Designing a minibinder against an ead/Ea22-like family protein

This site poses a problem of mixed chemistry: a binder must cover nonpolar patches on helices, satisfy the backbone of an exposed strand, and accommodate the charges around both. The target is an ead/Ea22-like family protein from Enterobacteriaceae, possibly a single domain of it, and the binder has 63 residues.

Target sequence: MKQISLIEMDGFLKGKCIPRDLKVNETNAEYLVRKFGELEARCAALAAENAALKDSVEHAAGCIAAAEAEGLIDALAEKDGERLADLIHRRLCHSHLPVETPATDAFLAEVRAHGVEMLAKNHQSIVNALKGDSLFSDGEYRHAAIVSAAVYFAAELRKGGNQ

Starting binder: QEPYAMSNAEMDALAARIRAGFERRGESPEAAEEFVAHMREARDRLQYGPGFRPLSEEEERQQ

Every structure and binding outcome here comes from prediction, and nothing is measured. Each round alters the incumbent, the best design so far, and its substitutions are discarded unless they improve on it. Target residues are identified as such, and all others belong to the binder.

Problem 1. Leu46 lies against target Ala120, Lys121, Gln124 and Val151, while Phe52 nestles among target Ile4, Phe12 and Pro19. What does L46F/F52L do?

Solution. It is expected to hurt greatly, and the binder cannot be placed reliably. Crowding at 46 or an underfilled pocket at 52 could be responsible.

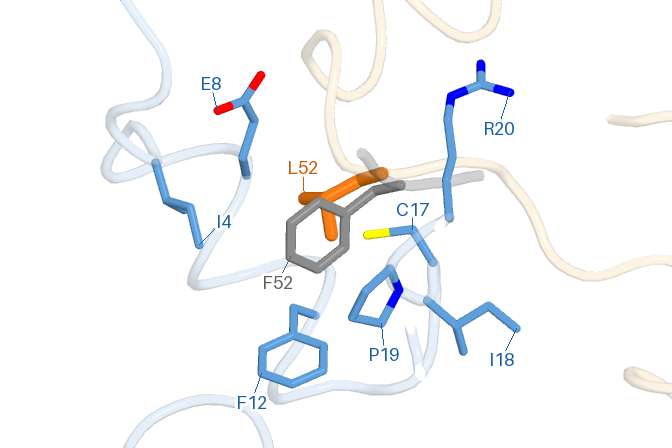
F52L, with the old side chain gray, the new one orange, and target residues including Ile4, Phe12 and Pro19 blue. Throughout, dashed lines are the polar contacts of just the one model drawn; the discussion ignores those that don't recur across predictions.

Problem 2. Tyr4 touches target Lys121 and Gln124, and Ala42 shares target Val151 with Leu46. How does Y4A/A42V/L46F fare?

Solution. Predicted affinity is far lower, with no dependable binding mode. L46F recurs, which suggests a size limit there without isolating it.

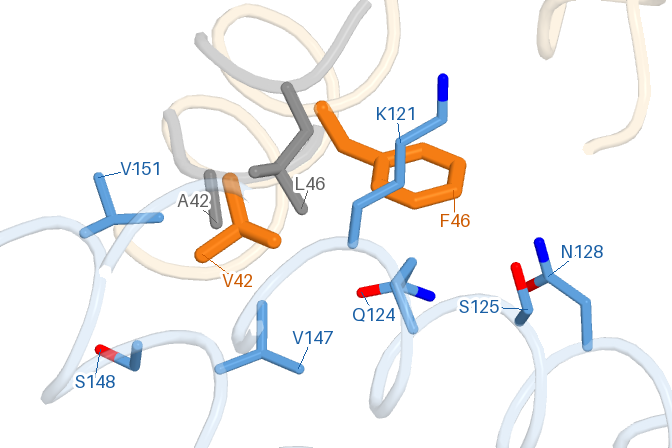
L46F and A42V near target Lys121, Gln124 and Val151.

Problem 3. Met39 covers target Ala144 and Val147, Arg45 meets target Val151, and Pro54 grazes target Lys16 and Cys17. What follows from M39I/R45L/P54D?

Solution. The set is predicted to be severely damaging and leaves the binder's placement uncertain. Beta-branched isoleucine may fit this helix poorly, but any of the three could contribute.

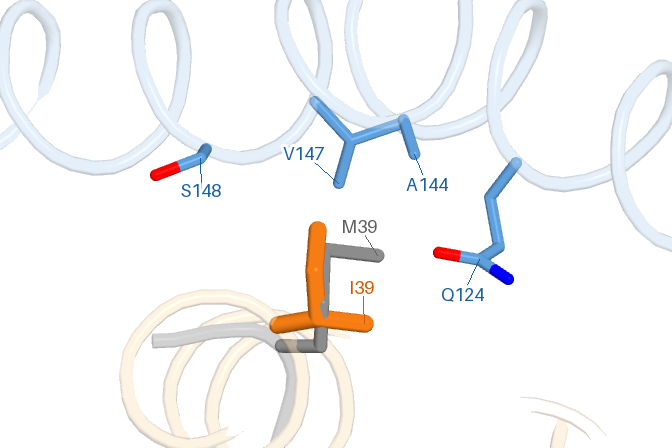
M39I beside target Ala144 and Val147.

Problem 4. Asp12 has no lasting partner, while Met39 rests on target Ala144 and Val147. How does D12N/M39Y compare?

Solution. It is superior by the score and becomes the incumbent. Tyr39 keeps both nonpolar contacts and hydrogen-bonds to target Gln124, while Glu41 gains a salt bridge to target Arg20. Asn12 stays off the interface, so tyrosine is the likelier contributor, its ring and hydroxyl suiting a nonpolar patch with a polar rim.

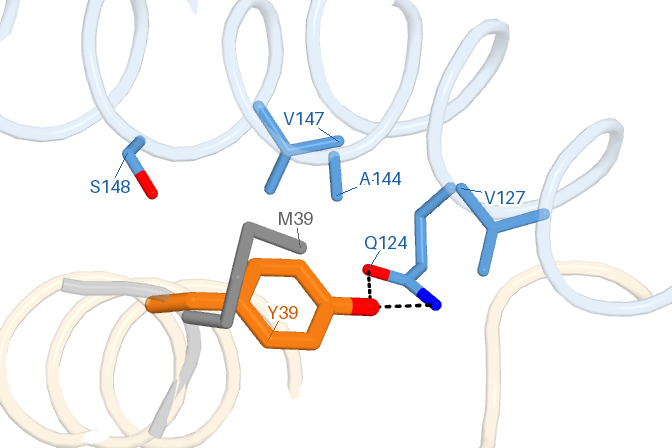
M39Y with target Gln124, Ala144 and Val147.

Problem 5. In the first helix, Arg17 forms a salt bridge with target Glu140 and hydrogen-bonds to the backbone of target Asp133 and Leu135. Glu59 brushes target Ile18. What does R17H/E59L do?

Solution. Predicted affinity is lower. His17 merely touches target Leu135, and Leu59 has no stable partner. Histidine, short and mostly neutral, probably cannot replace the charge pair.

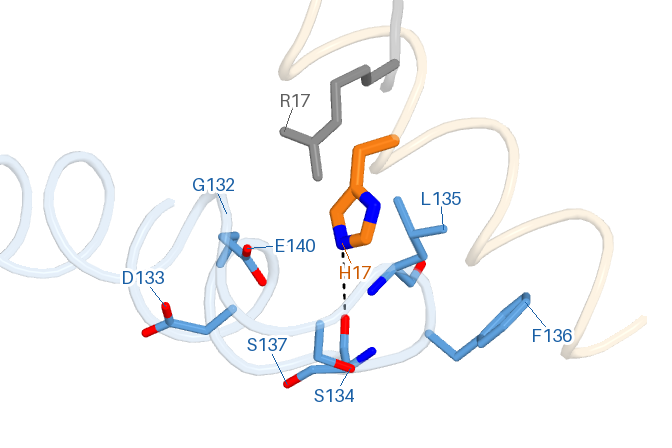
R17H near target Asp133, Leu135 and Glu140.

Problem 6. The backbones of Pro3 and Tyr4 bond to target Asn128, and that of Pro50 to target Arg20. Tyr4 also touches target Ile7, Lys121 and Gln124. What about P3H/Y4Q/P50E?

Solution. The variant is inferior by the score. Gln4 loses the ring's contacts, and positions 3 and 5 release target Asn128. Glu50 pairs with target Arg158 but approaches target Glu117, so repulsion may offset that gain.

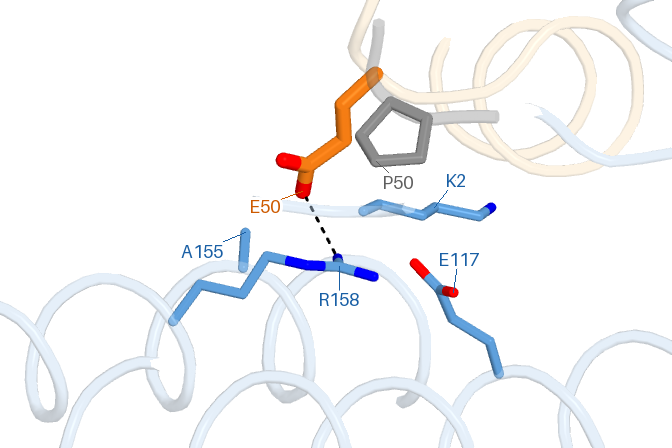
P50E with target Glu117 and Arg158.

Problem 7. Ala42, in the second helix, faces target Ser148 and Val151, and Glu59 skims target Ile18. How does A42I/E59D fare?

Solution. It is expected to hurt badly, and no trustworthy complex emerges. Together with round 2, this suggests little room at 42.

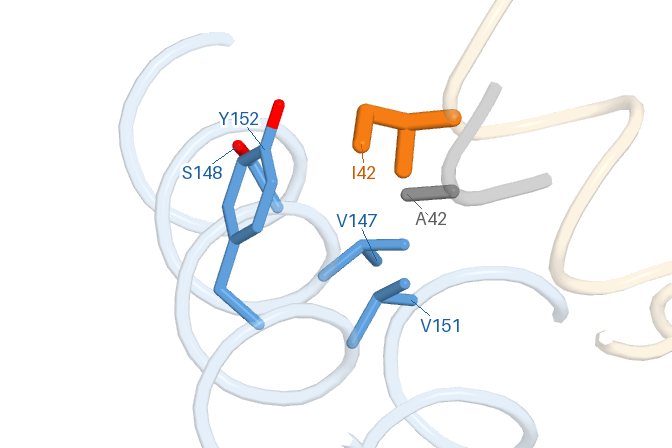
A42I facing target Ser148 and Val151.

Problem 8. Tyr4 lies along target Lys121 and Gln124, Ile18 meets target Phe136, and Tyr48 meets target Cys17. What comes of Y4Q/I18L/Y48H?

Solution. The trio is predicted to be tolerated. Gln4 keeps a backbone bond to target Asn128, Leu18 shifts to target Tyr141, and His48 retains its partner. The ring at 4 seems dispensable in this combination.

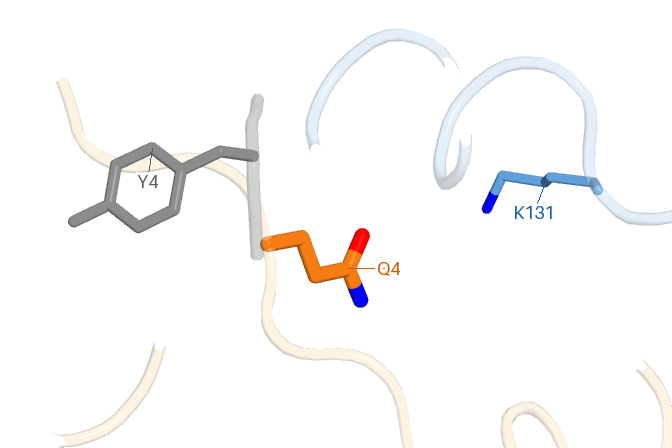
Y4Q with target Lys131, the old binder overlaid on the new pose.

Problem 9. Leu14 and Ile18 touch target Phe136, and Leu46 reaches target Ala120, Val151 and their neighbors. What does L14M/I18V/L46I do?

Solution. Predicted affinity is about the same. Met14 and Val18 keep their partner, while Ile46 holds target Ala120, Lys121 and Gln124 but loses target Glu117 and Val151. Similar aliphatic side chains apparently suffice.

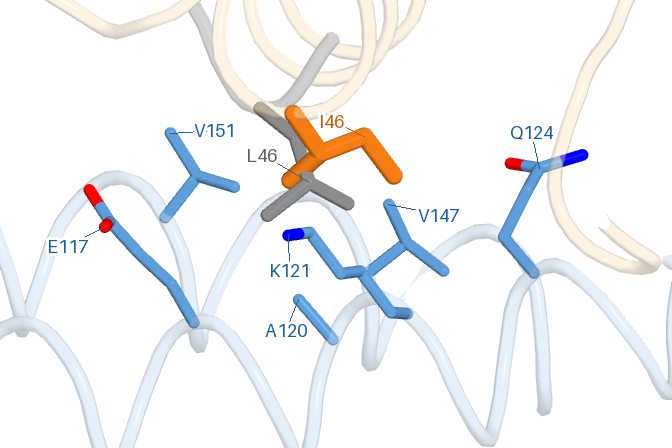
L46I among target Ala120, Lys121 and Gln124.

Problem 10. Tyr4 bonds through its backbone to target Ser125 and Asn128, as Gly51 does to target Arg20. How does Y4F/G51D compare?

Solution. It is roughly level by the score. Those bonds and the ring contacts at 4 persist, suggesting that the tyrosine hydroxyl adds little.

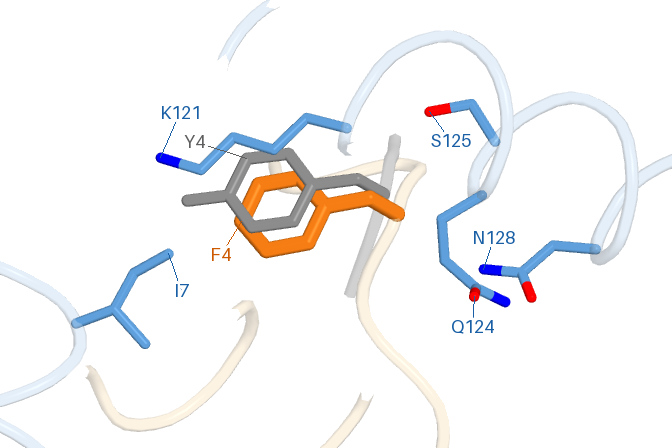
Y4F beside target Lys121, Ser125 and Asn128.

Problem 11. Arg17 engages target Glu140 and the nearby loop backbone, while Arg45 touches target Val151 near the like-charged target Arg20. What follows from R17K/R45T?

Solution. The pair is expected to make little difference. Thr45 still meets target Val151, and Lys17 gives up the backbone bonds but keeps the salt bridge. Set against histidine, this points to charge as the useful feature at 17.

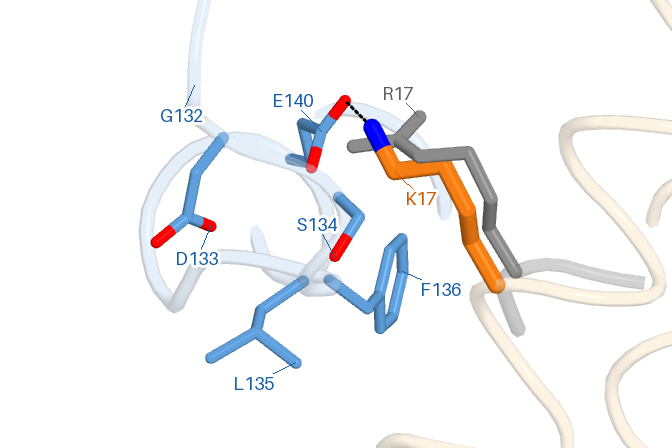
R17K with target Phe136 and Glu140.

Problem 12. Phe35 covers target Tyr141, Ala144 and Ala145, Ala42 faces target Ser148 and Val151, and Leu55 lies along target Gly15, Lys16 and Ile18. What about F35L/A42E/L55F?

Solution. It is far inferior by the score, with no reliable placement. Forcing a charge into the space at 42 is one plausible cause, though the other substitutions may matter too.

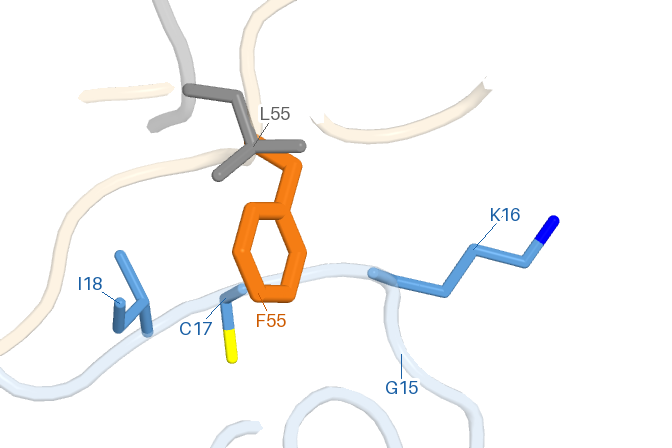
L55F near target Gly15, Lys16 and Ile18.

Problem 13. Arg24 grazes target Leu135, and Tyr39 spans target Gln124, Ala144 and Val147. How does R24K/Y39R fare?

Solution. Predicted affinity is much lower. Yet Lys24 touches target Leu135, and Arg39 keeps the old partners while adding hydrogen bonds to target Ser148 and the backbone of target Ala144. Burying a charge may cost more than these repay, and Tyr4 and Ala5 also lose backbone bonds.

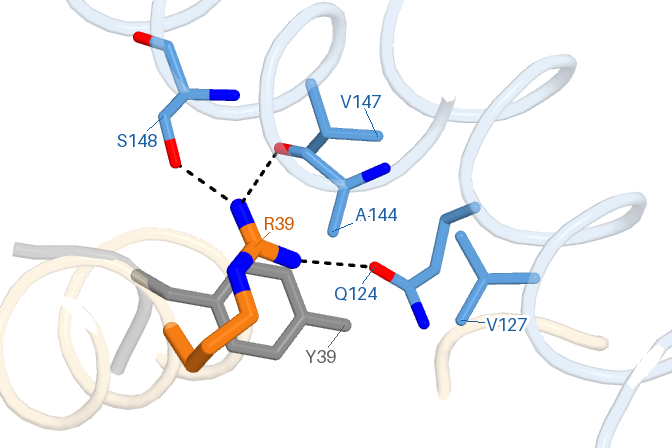
Y39R among target Gln124, Ala144 and Ser148.

Problem 14. The backbone of Ala5 bonds to target Asn128, and Glu59 just reaches target Ile18. What does A5F/E59T do?

Solution. It is predicted to be tolerated, without gain. Phe5 keeps the bond, which presumably needs no particular side chain, and Thr59 makes no lasting contact.

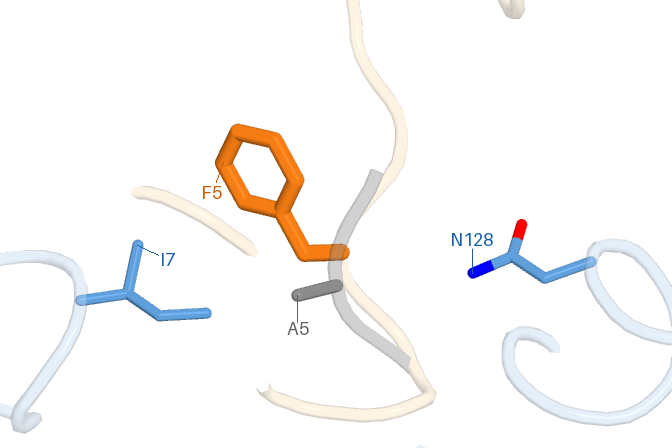
A5F near target Ile7 and Asn128.

Problem 15. Leu14 touches target Phe136, Arg24 brushes target Leu135, and Glu27 has no regular partner. How does L14M/R24E/E27L compare?

Solution. The set is predicted to be advantageous and becomes the incumbent. Met14 lies against target Glu140, while Glu24 and Leu27 stay off the interface. The contacts do not explain the gain, and L14M also appears in the neutral round 9.

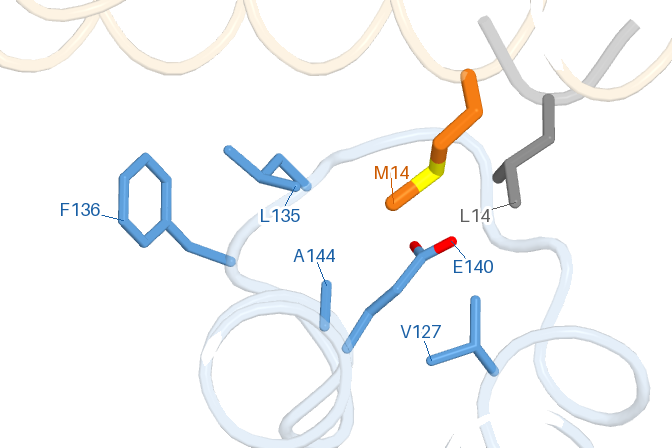
L14M with target Phe136 and Glu140.

Problem 16. Arg25 rests on target Phe136, and Leu55 on target Lys16 and Ile18. What comes of R25H/L55Q?

Solution. It is expected to hurt greatly. His25 keeps its partner, whereas Gln55 bonds to the backbone of target Lys16 but leaves target Ile18. Losing that nonpolar cover may be the main cost.

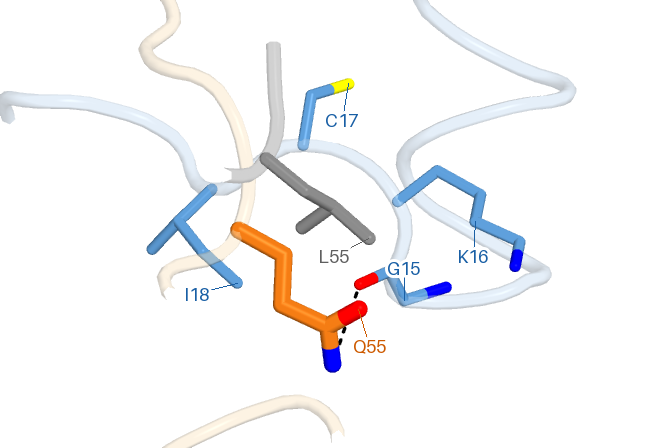
L55Q beside target Lys16 and Ile18.

Problem 17. Tyr4 touches target Lys121 and Gln124, and Gly21 skims target Leu135 and Phe136. What does Y4L/G21R do?

Solution. It is far inferior by the score. Arg21 gains a salt bridge to target Asp138, while Leu4 keeps only a backbone bond to target Asn128. Because round 8 tolerates losing the ring, the bulk of arginine may share the blame.

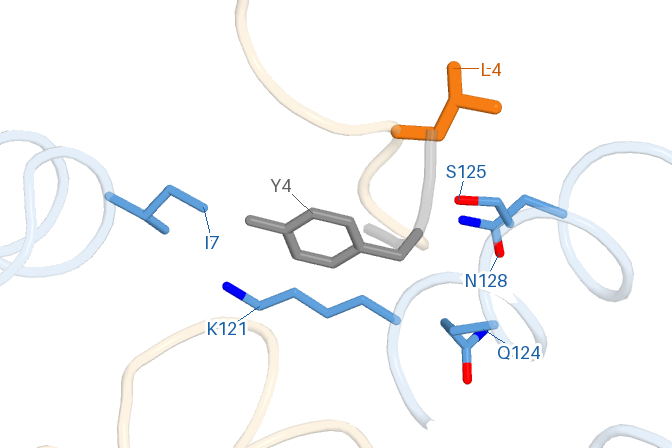
Y4L near target Lys121, Gln124 and Asn128.

The best design overall comes from round 15 and carries D12N/L14M/R24E/E27L/M39Y. Its predicted affinity is far higher than that of the start, and its interface is modelled with confidence.

Final binder: QEPYAMSNAEMNAMAARIRAGFEERGLSPEAAEEFVAHYREARDRLQYGPGFRPLSEEEERQQ

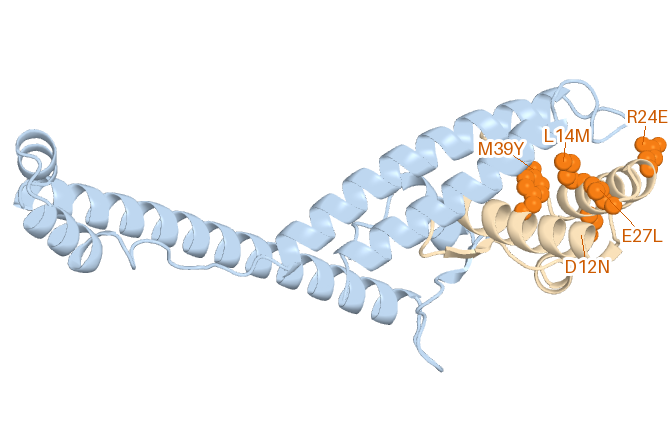
The final complex, with the target pale blue, the binder pale orange, and side chains that differ from the start as orange spheres.

The predictions favor a second helix that fits closely over target Ala144, Val147 and Val151, with phenylalanine at 35, tyrosine at 39 reaching target Gln124, a small residue at 42 and an aliphatic one at 46. They also favor a positive charge at 17 opposite target Glu140. Around the target strand, the preferred designs keep Phe52 in its nonpolar pocket, backbone pairing at 51 and 53, and leucine at 55 over target Ile18.

The predictions disfavor combinations that bring bulk or charge to 42, phenylalanine to 46, arginine or isoleucine to 39, or glutamine or phenylalanine to 55, as well as Y4L/G21R. Since every round changes several residues, each single-position preference remains an inference.